The target is phospholipase A2 from Pteropodinae.

Target sequence: MKGLLILAWFLACGVHTVPGSLLNLMWMIEEVTGKNALINYAFYGCYCGWGGHGTPKDATDWCCWEHDRCYGRMEDNGCKYWTIYKHRVTRGLVTCERGSRCQMGLCNCDRKLVYCLKKNLRSYNNRYRHFPSFCCT

Starting nanobody, numbered sequentially along the chain: QVQLQESGGGLVQAGGSLRLSCAVSGITISIYNMYWYRQAPGKQRELVAIIFSDGNIKYADSAKGRFTISRDNTKNTVYLQMDNLKPEDTAVYYCNANRDPYSYWGQGTQVTVSS

Here is the predicted structure of the unmutated complex.
């Protein structure tokens, strides 16, 4: 339901393409952390949502730093970041369903991210939720 | 005036160990995020290890299992214990203290690992 509403917002605003891996990630983040991905993580710190520069600001921002590197390794191996994969969440545990090497690899990058985000919810800081990139030094 | 002074670098054979120190004056490290970076010749500066102000510790993949970051708030000093050193660990190692909007860098200490 929520991913469909997010997609409808993009289409209503004239955005005709949405990367498939973004939809996978948005759903996985919400399922594991209980937080809406766009509100809470799309502009967090220096590395969440933007792929950035500077020092990671806290443990949540570190999670995104590692995720950016994980996606970088996948791209170096010929995998497209918009590859759609399937996953299942049971009691906070993510299972990546069988697929191509690229699907499994991207799902694993996202799985590691959401476990890291959940582990660090206690230190999530609203100060960083809409952090301007020019402050990343 | 804030100063970060790295020390403990030098020449060591592969498989050896070094302990880097970053002595800090002018700020209290307990409320800062403390970072170790390194830069090898011809390469971009890379993150090695972090100790966040809340005590959370993170390591880059290149450092995991071999390097240990720690701090001593009474000495206002951060350490990087480097074990099982490899030639690819050869770099200038930098200490950084960050507490937005403040960021301070040391001058660096050279680590050279011979085969």

All structures and outcomes described here are computed predictions, and none has been measured experimentally.

For asparagine 56 to glutamine together with serine 103 to asparagine, predicted binding to the target is higher. In the binder's CDR2, Asn56 hydrogen-bonds to target Asn120, whereas Gln56, longer by a methylene, bonds to target Ser123. In CDR3, Ser103 only grazes target Thr137, and Asn103 turns that into a hydrogen bond. Both mutations give a neutral polar side chain more reach, which plausibly suits these hydroxyl partners, but neither can take the credit alone. Both are carried forward in the running best.

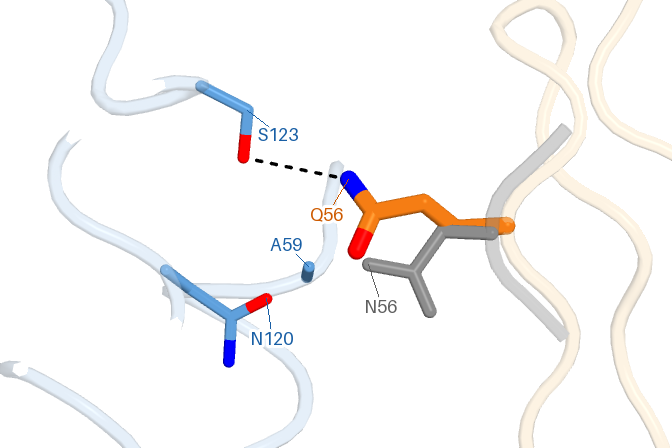
Asparagine 56 to glutamine, with the old side chain in gray, the new one in orange, and target Ala59, Asn120 and Ser123 in blue. Dashes in these pictures mark polar contacts in a single prediction; the discussion ignores those that don't recur across predictions.

Relative to the running best, asparagine 33 to tyrosine is predicted to strongly disfavor complex formation. Asn33, in CDR1, hydrogen-bonds to the backbone of target Lys57. With tyrosine there, the binder cannot be placed reliably on the target. A backbone bond demands a particular distance and angle, and a bulky ring probably cannot fit where the small amide does. Asn33 stays.

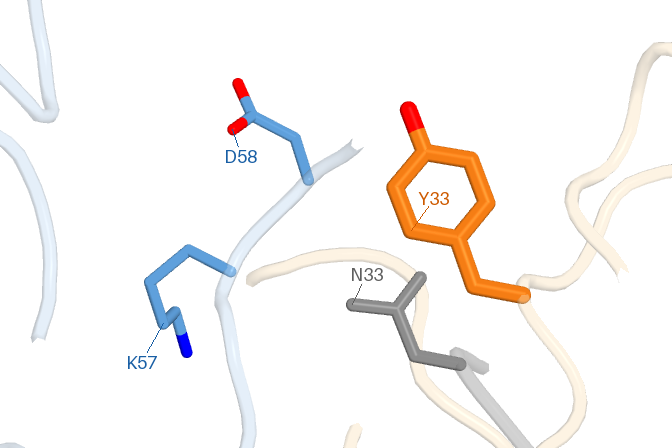
Asparagine 33 to tyrosine, beside target Lys57 and Asp58.

The flag on lysine 58 to arginine is that predicted affinity is about unchanged. Lys58, in CDR2, lies against target Ala59 and Trp62. Arg58 keeps the tryptophan contact, gives up the alanine and adds a hydrogen bond to target Asn120. This looks like an even trade between long, positively charged side chains, either of which suits an aromatic neighbor. The running best keeps Lys58.

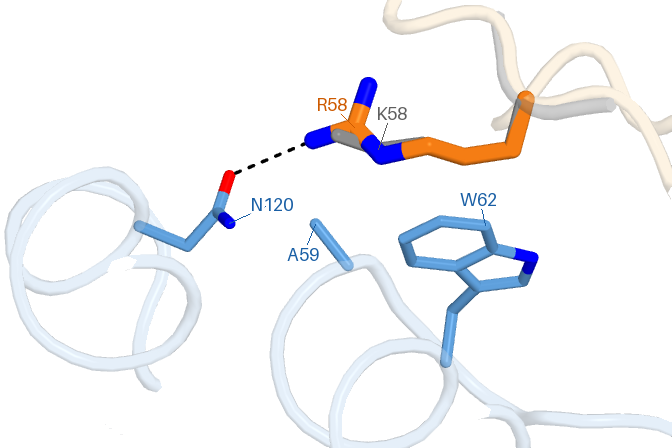
Lysine 58 to arginine, with target Ala59, Trp62 and Asn120.

The phenylalanine 52 to glutamate variant's predicted affinity, compared with that of the running best, is far lower. The ring of Phe52, in CDR2, rests along target Lys57, Asp58 and Ala59, and the variant has no dependable binding orientation. Glutamate removes that broad surface and would bring a negative charge near target Asp58, either of which could explain the loss. The mutation is dropped.

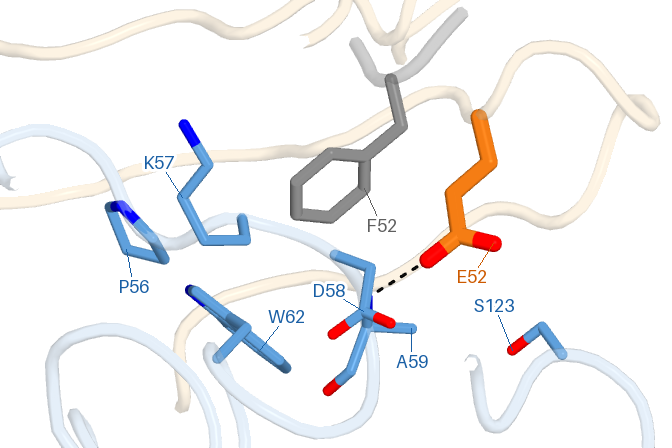
Phenylalanine 52 to glutamate, with target Pro56 through Ala59, Trp62 and Ser123.

For tyrosine 59 to serine with asparagine 98 to isoleucine, modelled binding is much lower. Tyr59, in CDR2, only brushes target Trp62, and serine remains just as marginal near Trp62 and Glu66. The clearer change is in CDR3, where Asn98 hydrogen-bonds to target Lys57 and Ile98 instead leans on target Thr55. Depriving the lysine of a polar partner is a likely cost, although the mutations are not separated here. Neither is kept.

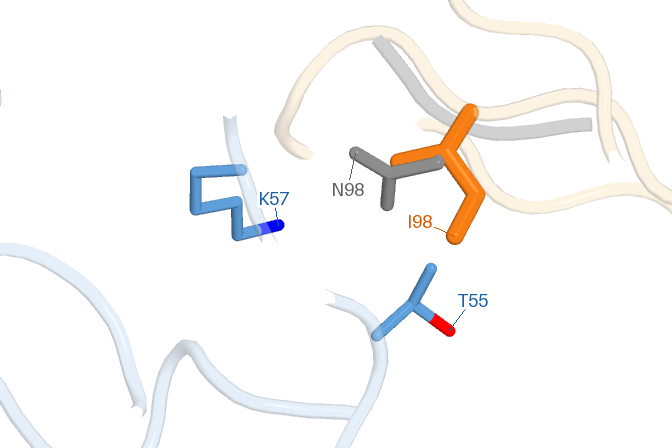
Asparagine 98 to isoleucine, near target Thr55 and Lys57.

Relative to the running best, aspartate 54 to glutamate with asparagine 103 to aspartate is expected to weigh heavily against complex formation. In CDR2, Asp54 has a faint contact with target Ser123, while Glu54 finds no lasting partner. Binder position 103 exchanges its hydrogen bond to target Thr137 for packing and a salt bridge with target Lys119, and the whole binder sits differently. The new salt bridge therefore belongs to another, apparently poorer arrangement. Both mutations are discarded.

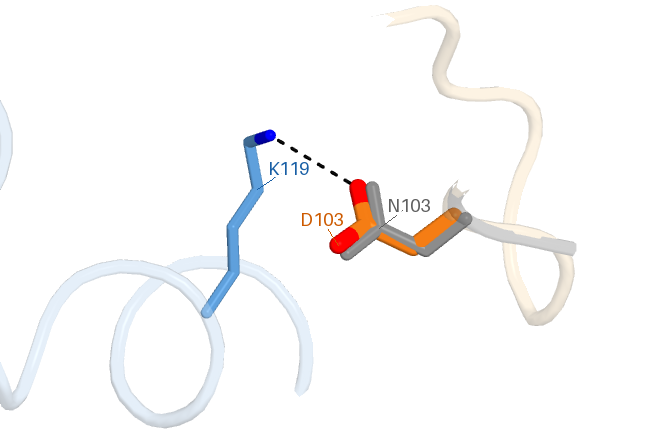
Asparagine 103 to aspartate beside target Lys119, with the old binder laid onto the new pose.

The flag on tyrosine 59 to methionine is little or no change in computed affinity. Both binder side chains merely skim target Trp62. The position seems peripheral, with no particular need for tyrosine's ring or hydroxyl when methionine takes its place. With nothing gained, Tyr59 remains.

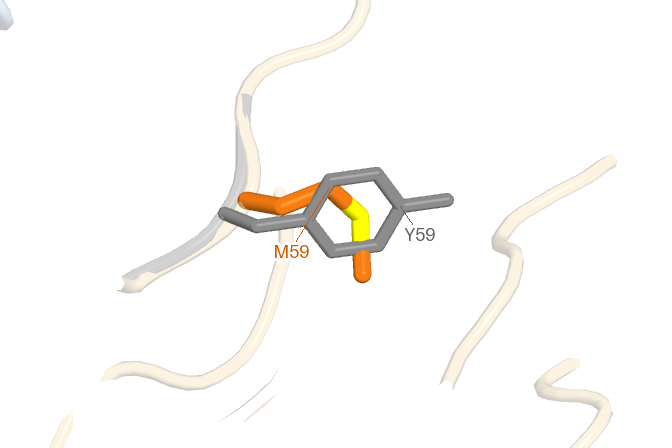
Tyrosine 59 to methionine, with no target residue close enough to be drawn.

With tyrosine 35 to tryptophan and asparagine 98 to methionine, the variant's predicted affinity is far below that of the running best. Tyr35, in CDR1, sits against target Thr55 and hydrogen-bonds to the backbone of Pro56, while Trp35 touches both without the bond. Binder Met98 likewise replaces a hydrogen bond to target Lys57 with simple packing. Nearby, binder Tyr37 switches from packing against Thr55 to hydrogen bonding with it, binder Ile50 loses Pro56, and binder Phe52 loses Lys57. Larger side chains may crowd this target loop while leaving its polar groups unsatisfied. Neither is retained.

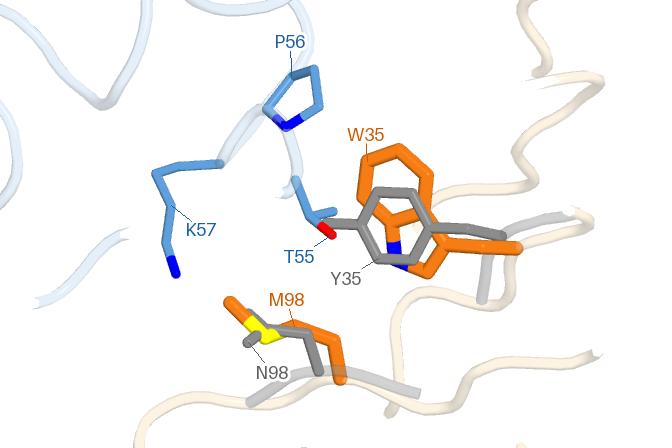
Tyrosine 35 to tryptophan and asparagine 98 to methionine, with target Thr55, Pro56 and Lys57.

For lysine 58 to leucine, predicted binding is much lower. Binder Lys58 contacts target Ala59 and Trp62, and leucine might seem a natural match for those nonpolar groups, yet no trustworthy complex emerges. Since arginine is tolerated, the position probably needs length, positive charge or both, perhaps for an interaction between the cation and the tryptophan ring. Leucine is not adopted.

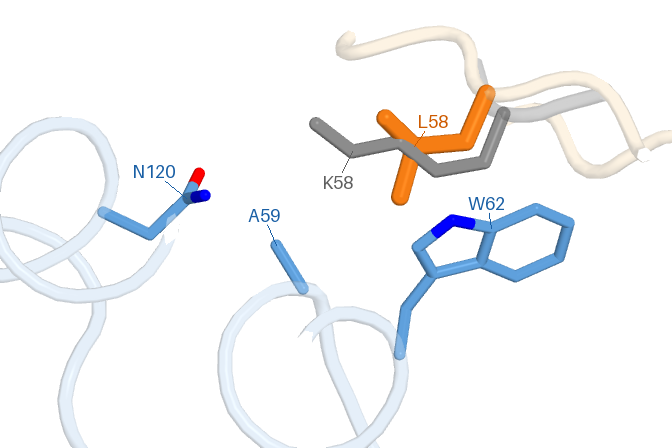
Lysine 58 to leucine, with target Ala59, Trp62 and Asn120.

Relative to the running best, tyrosine 35 to threonine is predicted to favor complex formation. Binder Thr35 gives up the hydrogen bond to the target's Pro56 backbone and hardly reaches Thr55. Its neighbors adjust: framework Tyr37 hydrogen-bonds to target Thr55 instead of resting against it, framework Leu47 shifts from target Trp65 to Trp62, and CDR2's Ile50 loses target Pro56.

These contacts do not readily explain the gain, especially as the Tyr37 bond also appears in the Trp35 variant. One inference is that a smaller residue leaves the target loop room to settle. Thr35 joins the running best.

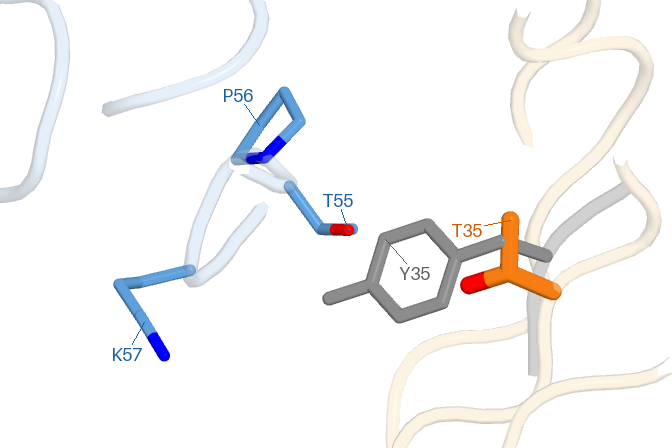
Tyrosine 35 to threonine, beside target Thr55, Pro56 and Lys57.

The flag on asparagine 98 to tyrosine is a large loss of predicted affinity. Like the asparagine, binder Tyr98 hydrogen-bonds to target Lys57, and it adds packing against that lysine. However, Asp100, its neighbor in CDR3, loses its salt bridge and packing with Lys57, along with its contact with target Phe131. The ring appears to win its own contact by displacing a more valuable partner. Asn98 stays.

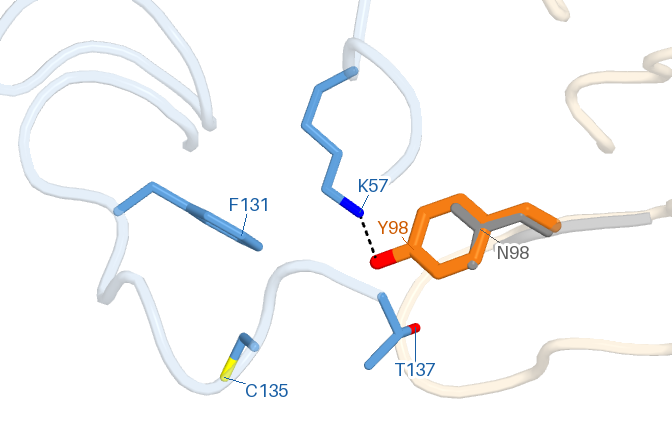
Asparagine 98 to tyrosine, with target Lys57, Phe131, Cys135 and Thr137.

With glutamine 56 to arginine and tyrosine 59 to phenylalanine, the variant's computed affinity is far lower than the running best's. Binder Arg56 preserves the hydrogen bond to target Ser123, presses against that residue and also bonds to target Asn120. Binder Phe59, like the tyrosine, only grazes target Trp62 and Glu66. The visible cost is that binder Asp100 loses target Phe131, which hardly accounts for so large a drop. Neither mutation is carried forward.

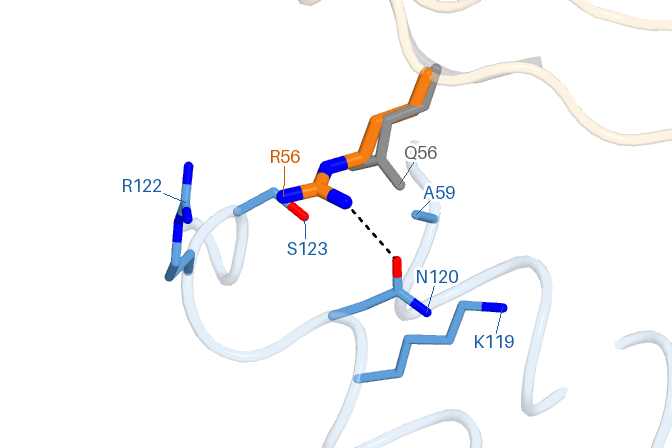
Glutamine 56 to arginine, with target Ala59, Lys119, Asn120, Arg122 and Ser123.

For lysine 58 to isoleucine with asparagine 103 to serine, expected binding is much lower. The variant replaces the binder side chains that lie against target Trp62 and hydrogen-bond to target Thr137, and its placement becomes uncertain. The starting design has a defined interface with Ser103, and isoleucine resembles the poorly tolerated leucine, so suspicion falls on position 58, though this variant does not isolate it. Both mutations are dropped.

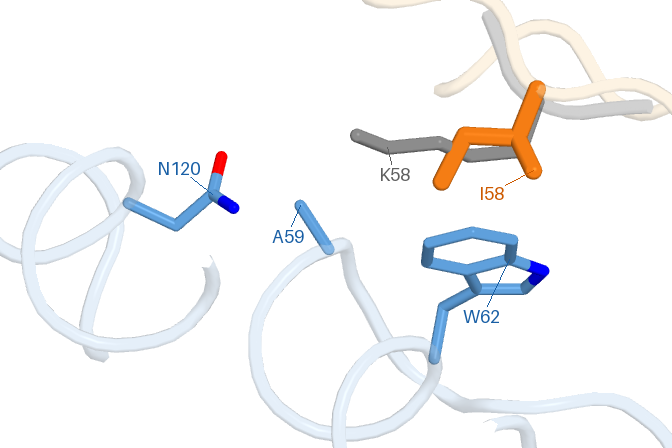
Lysine 58 to isoleucine, with target Ala59, Trp62 and Asn120.

Relative to the running best, phenylalanine 52 to tyrosine with asparagine 103 to threonine is predicted to strongly disfavor complex formation. Binder Phe52 here covers target Lys57, Asp58, Ala59 and Trp62. Tyr52 gains hydrogen bonds to the target backbone at Pro56 and Asp58 but no longer rests on Ala59 or Trp62. Binder Thr103 keeps only a glancing contact with target Thr137, and binder Asp100 loses its packing against Lys57. The new bonds apparently cannot repay these losses, however the cost divides between the mutations. The running best is unchanged.

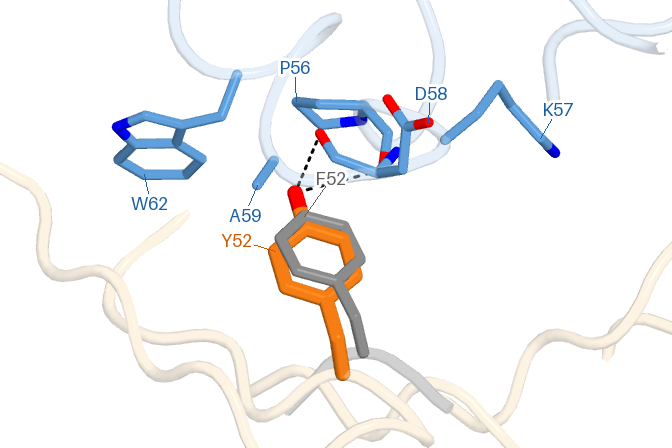
Phenylalanine 52 to tyrosine, with target Pro56 through Ala59 and Trp62.

The flag on isoleucine 50 to arginine with asparagine 103 to proline is a steep fall in modelled affinity. Binder Ile50 offers a compact nonpolar surface to target Trp62, and binder Asn103 hydrogen-bonds to target Thr137. The variant yields no reliable arrangement from which to read new contacts. Arginine may force a long, charged group into a tight space, while proline removes the amide and could distort CDR3. Neither is kept.

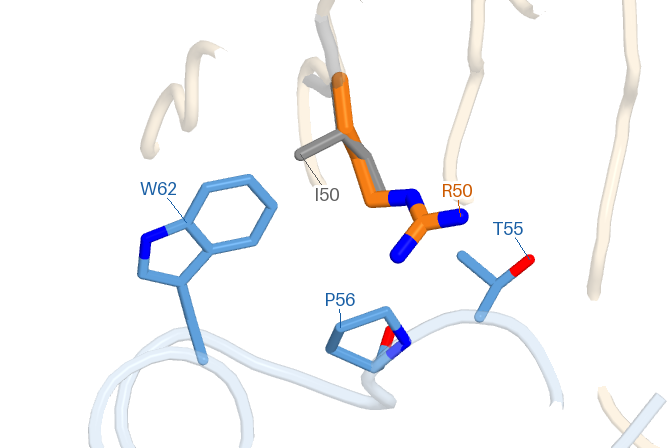
Isoleucine 50 to arginine, with the variant laid onto the earlier design's pose beside target Thr55, Pro56 and Trp62.

With lysine 58 to arginine and asparagine 96 to histidine, the variant's predicted affinity is higher than that of the running best. Binder Arg58 maintains the lysine's contact with target Trp62 and adds a hydrogen bond to target Asn120. In CDR3, Asn96 has no consistent target partner, while His96 just reaches target Thr55. Arginine alone makes little difference in the earlier design carrying Tyr35, so the gain could come from histidine, from the pairing, or from arginine acting differently once Thr35 is present. Both mutations are carried forward.

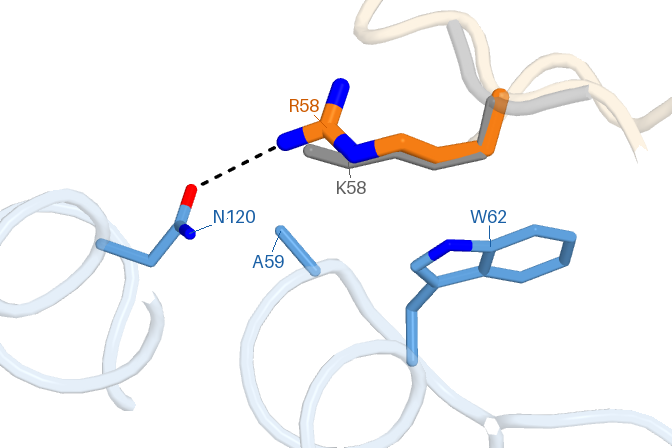
Lysine 58 to arginine, shown with target Ala59, Trp62 and Asn120.

This variant is the best overall. It differs from the start at Thr35, Gln56, Arg58, His96 and Asn103, its interface is modelled with confidence, and it is predicted to bind far better than the starting nanobody.

Final sequence: QVQLQESGGGLVQAGGSLRLSCAVSGITISIYNMTWYRQAPGKQRELVAIIFSDGQIRYADSAKGRFTISRDNTKNTVYLQMDNLKPEDTAVYYCHANRDPYNYWGQGTQVTVSS

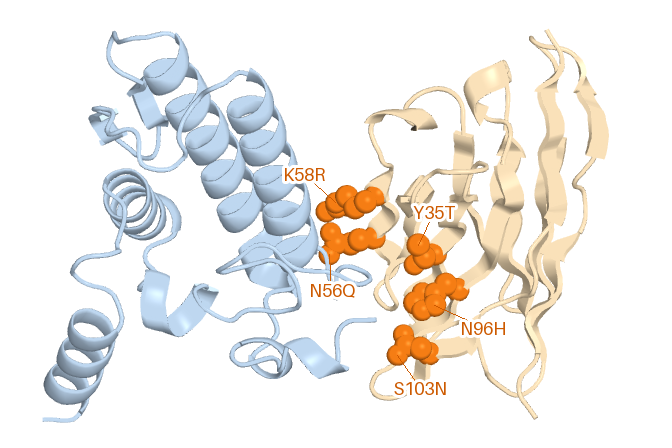
The whole final complex, with the target in pale blue, the binder in pale orange and the side chains that differ from the start as orange spheres.

The predictions favor a binder that holds the target's Thr55 to Asp58 loop and the adjoining helix at Ala59 and Trp62. Around target Lys57, they favor compact polar residues: binder Asn33 for its backbone, Asn98 for a hydrogen bond and Asp100 for a salt bridge. A small residue at binder position 35 is preferred, with Tyr37 bonding to target Thr55. Target Trp62 is best served by the binder's nonpolar Leu47, Ile50 and Phe52, plus a long, positive side chain at 58. Further out, binder amides at 56 and 103 suit target Ser123 and Thr137, although they are favored as a pair, just as His96 is favored only as tested with Arg58.

On the binder, the predictions argue against tyrosine at 33 or 98, glutamate at 52 and branched nonpolar residues at 58. Paired mutations also counsel caution over extra bulk at 35, arginine at 50 or 56, tyrosine at 52 and losing the amide at 98 or 103. A new hydrogen bond or salt bridge is no assurance of better predicted binding, particularly when it comes with a shifted pose or pulls binder Asp100 away from target Lys57 and Phe131.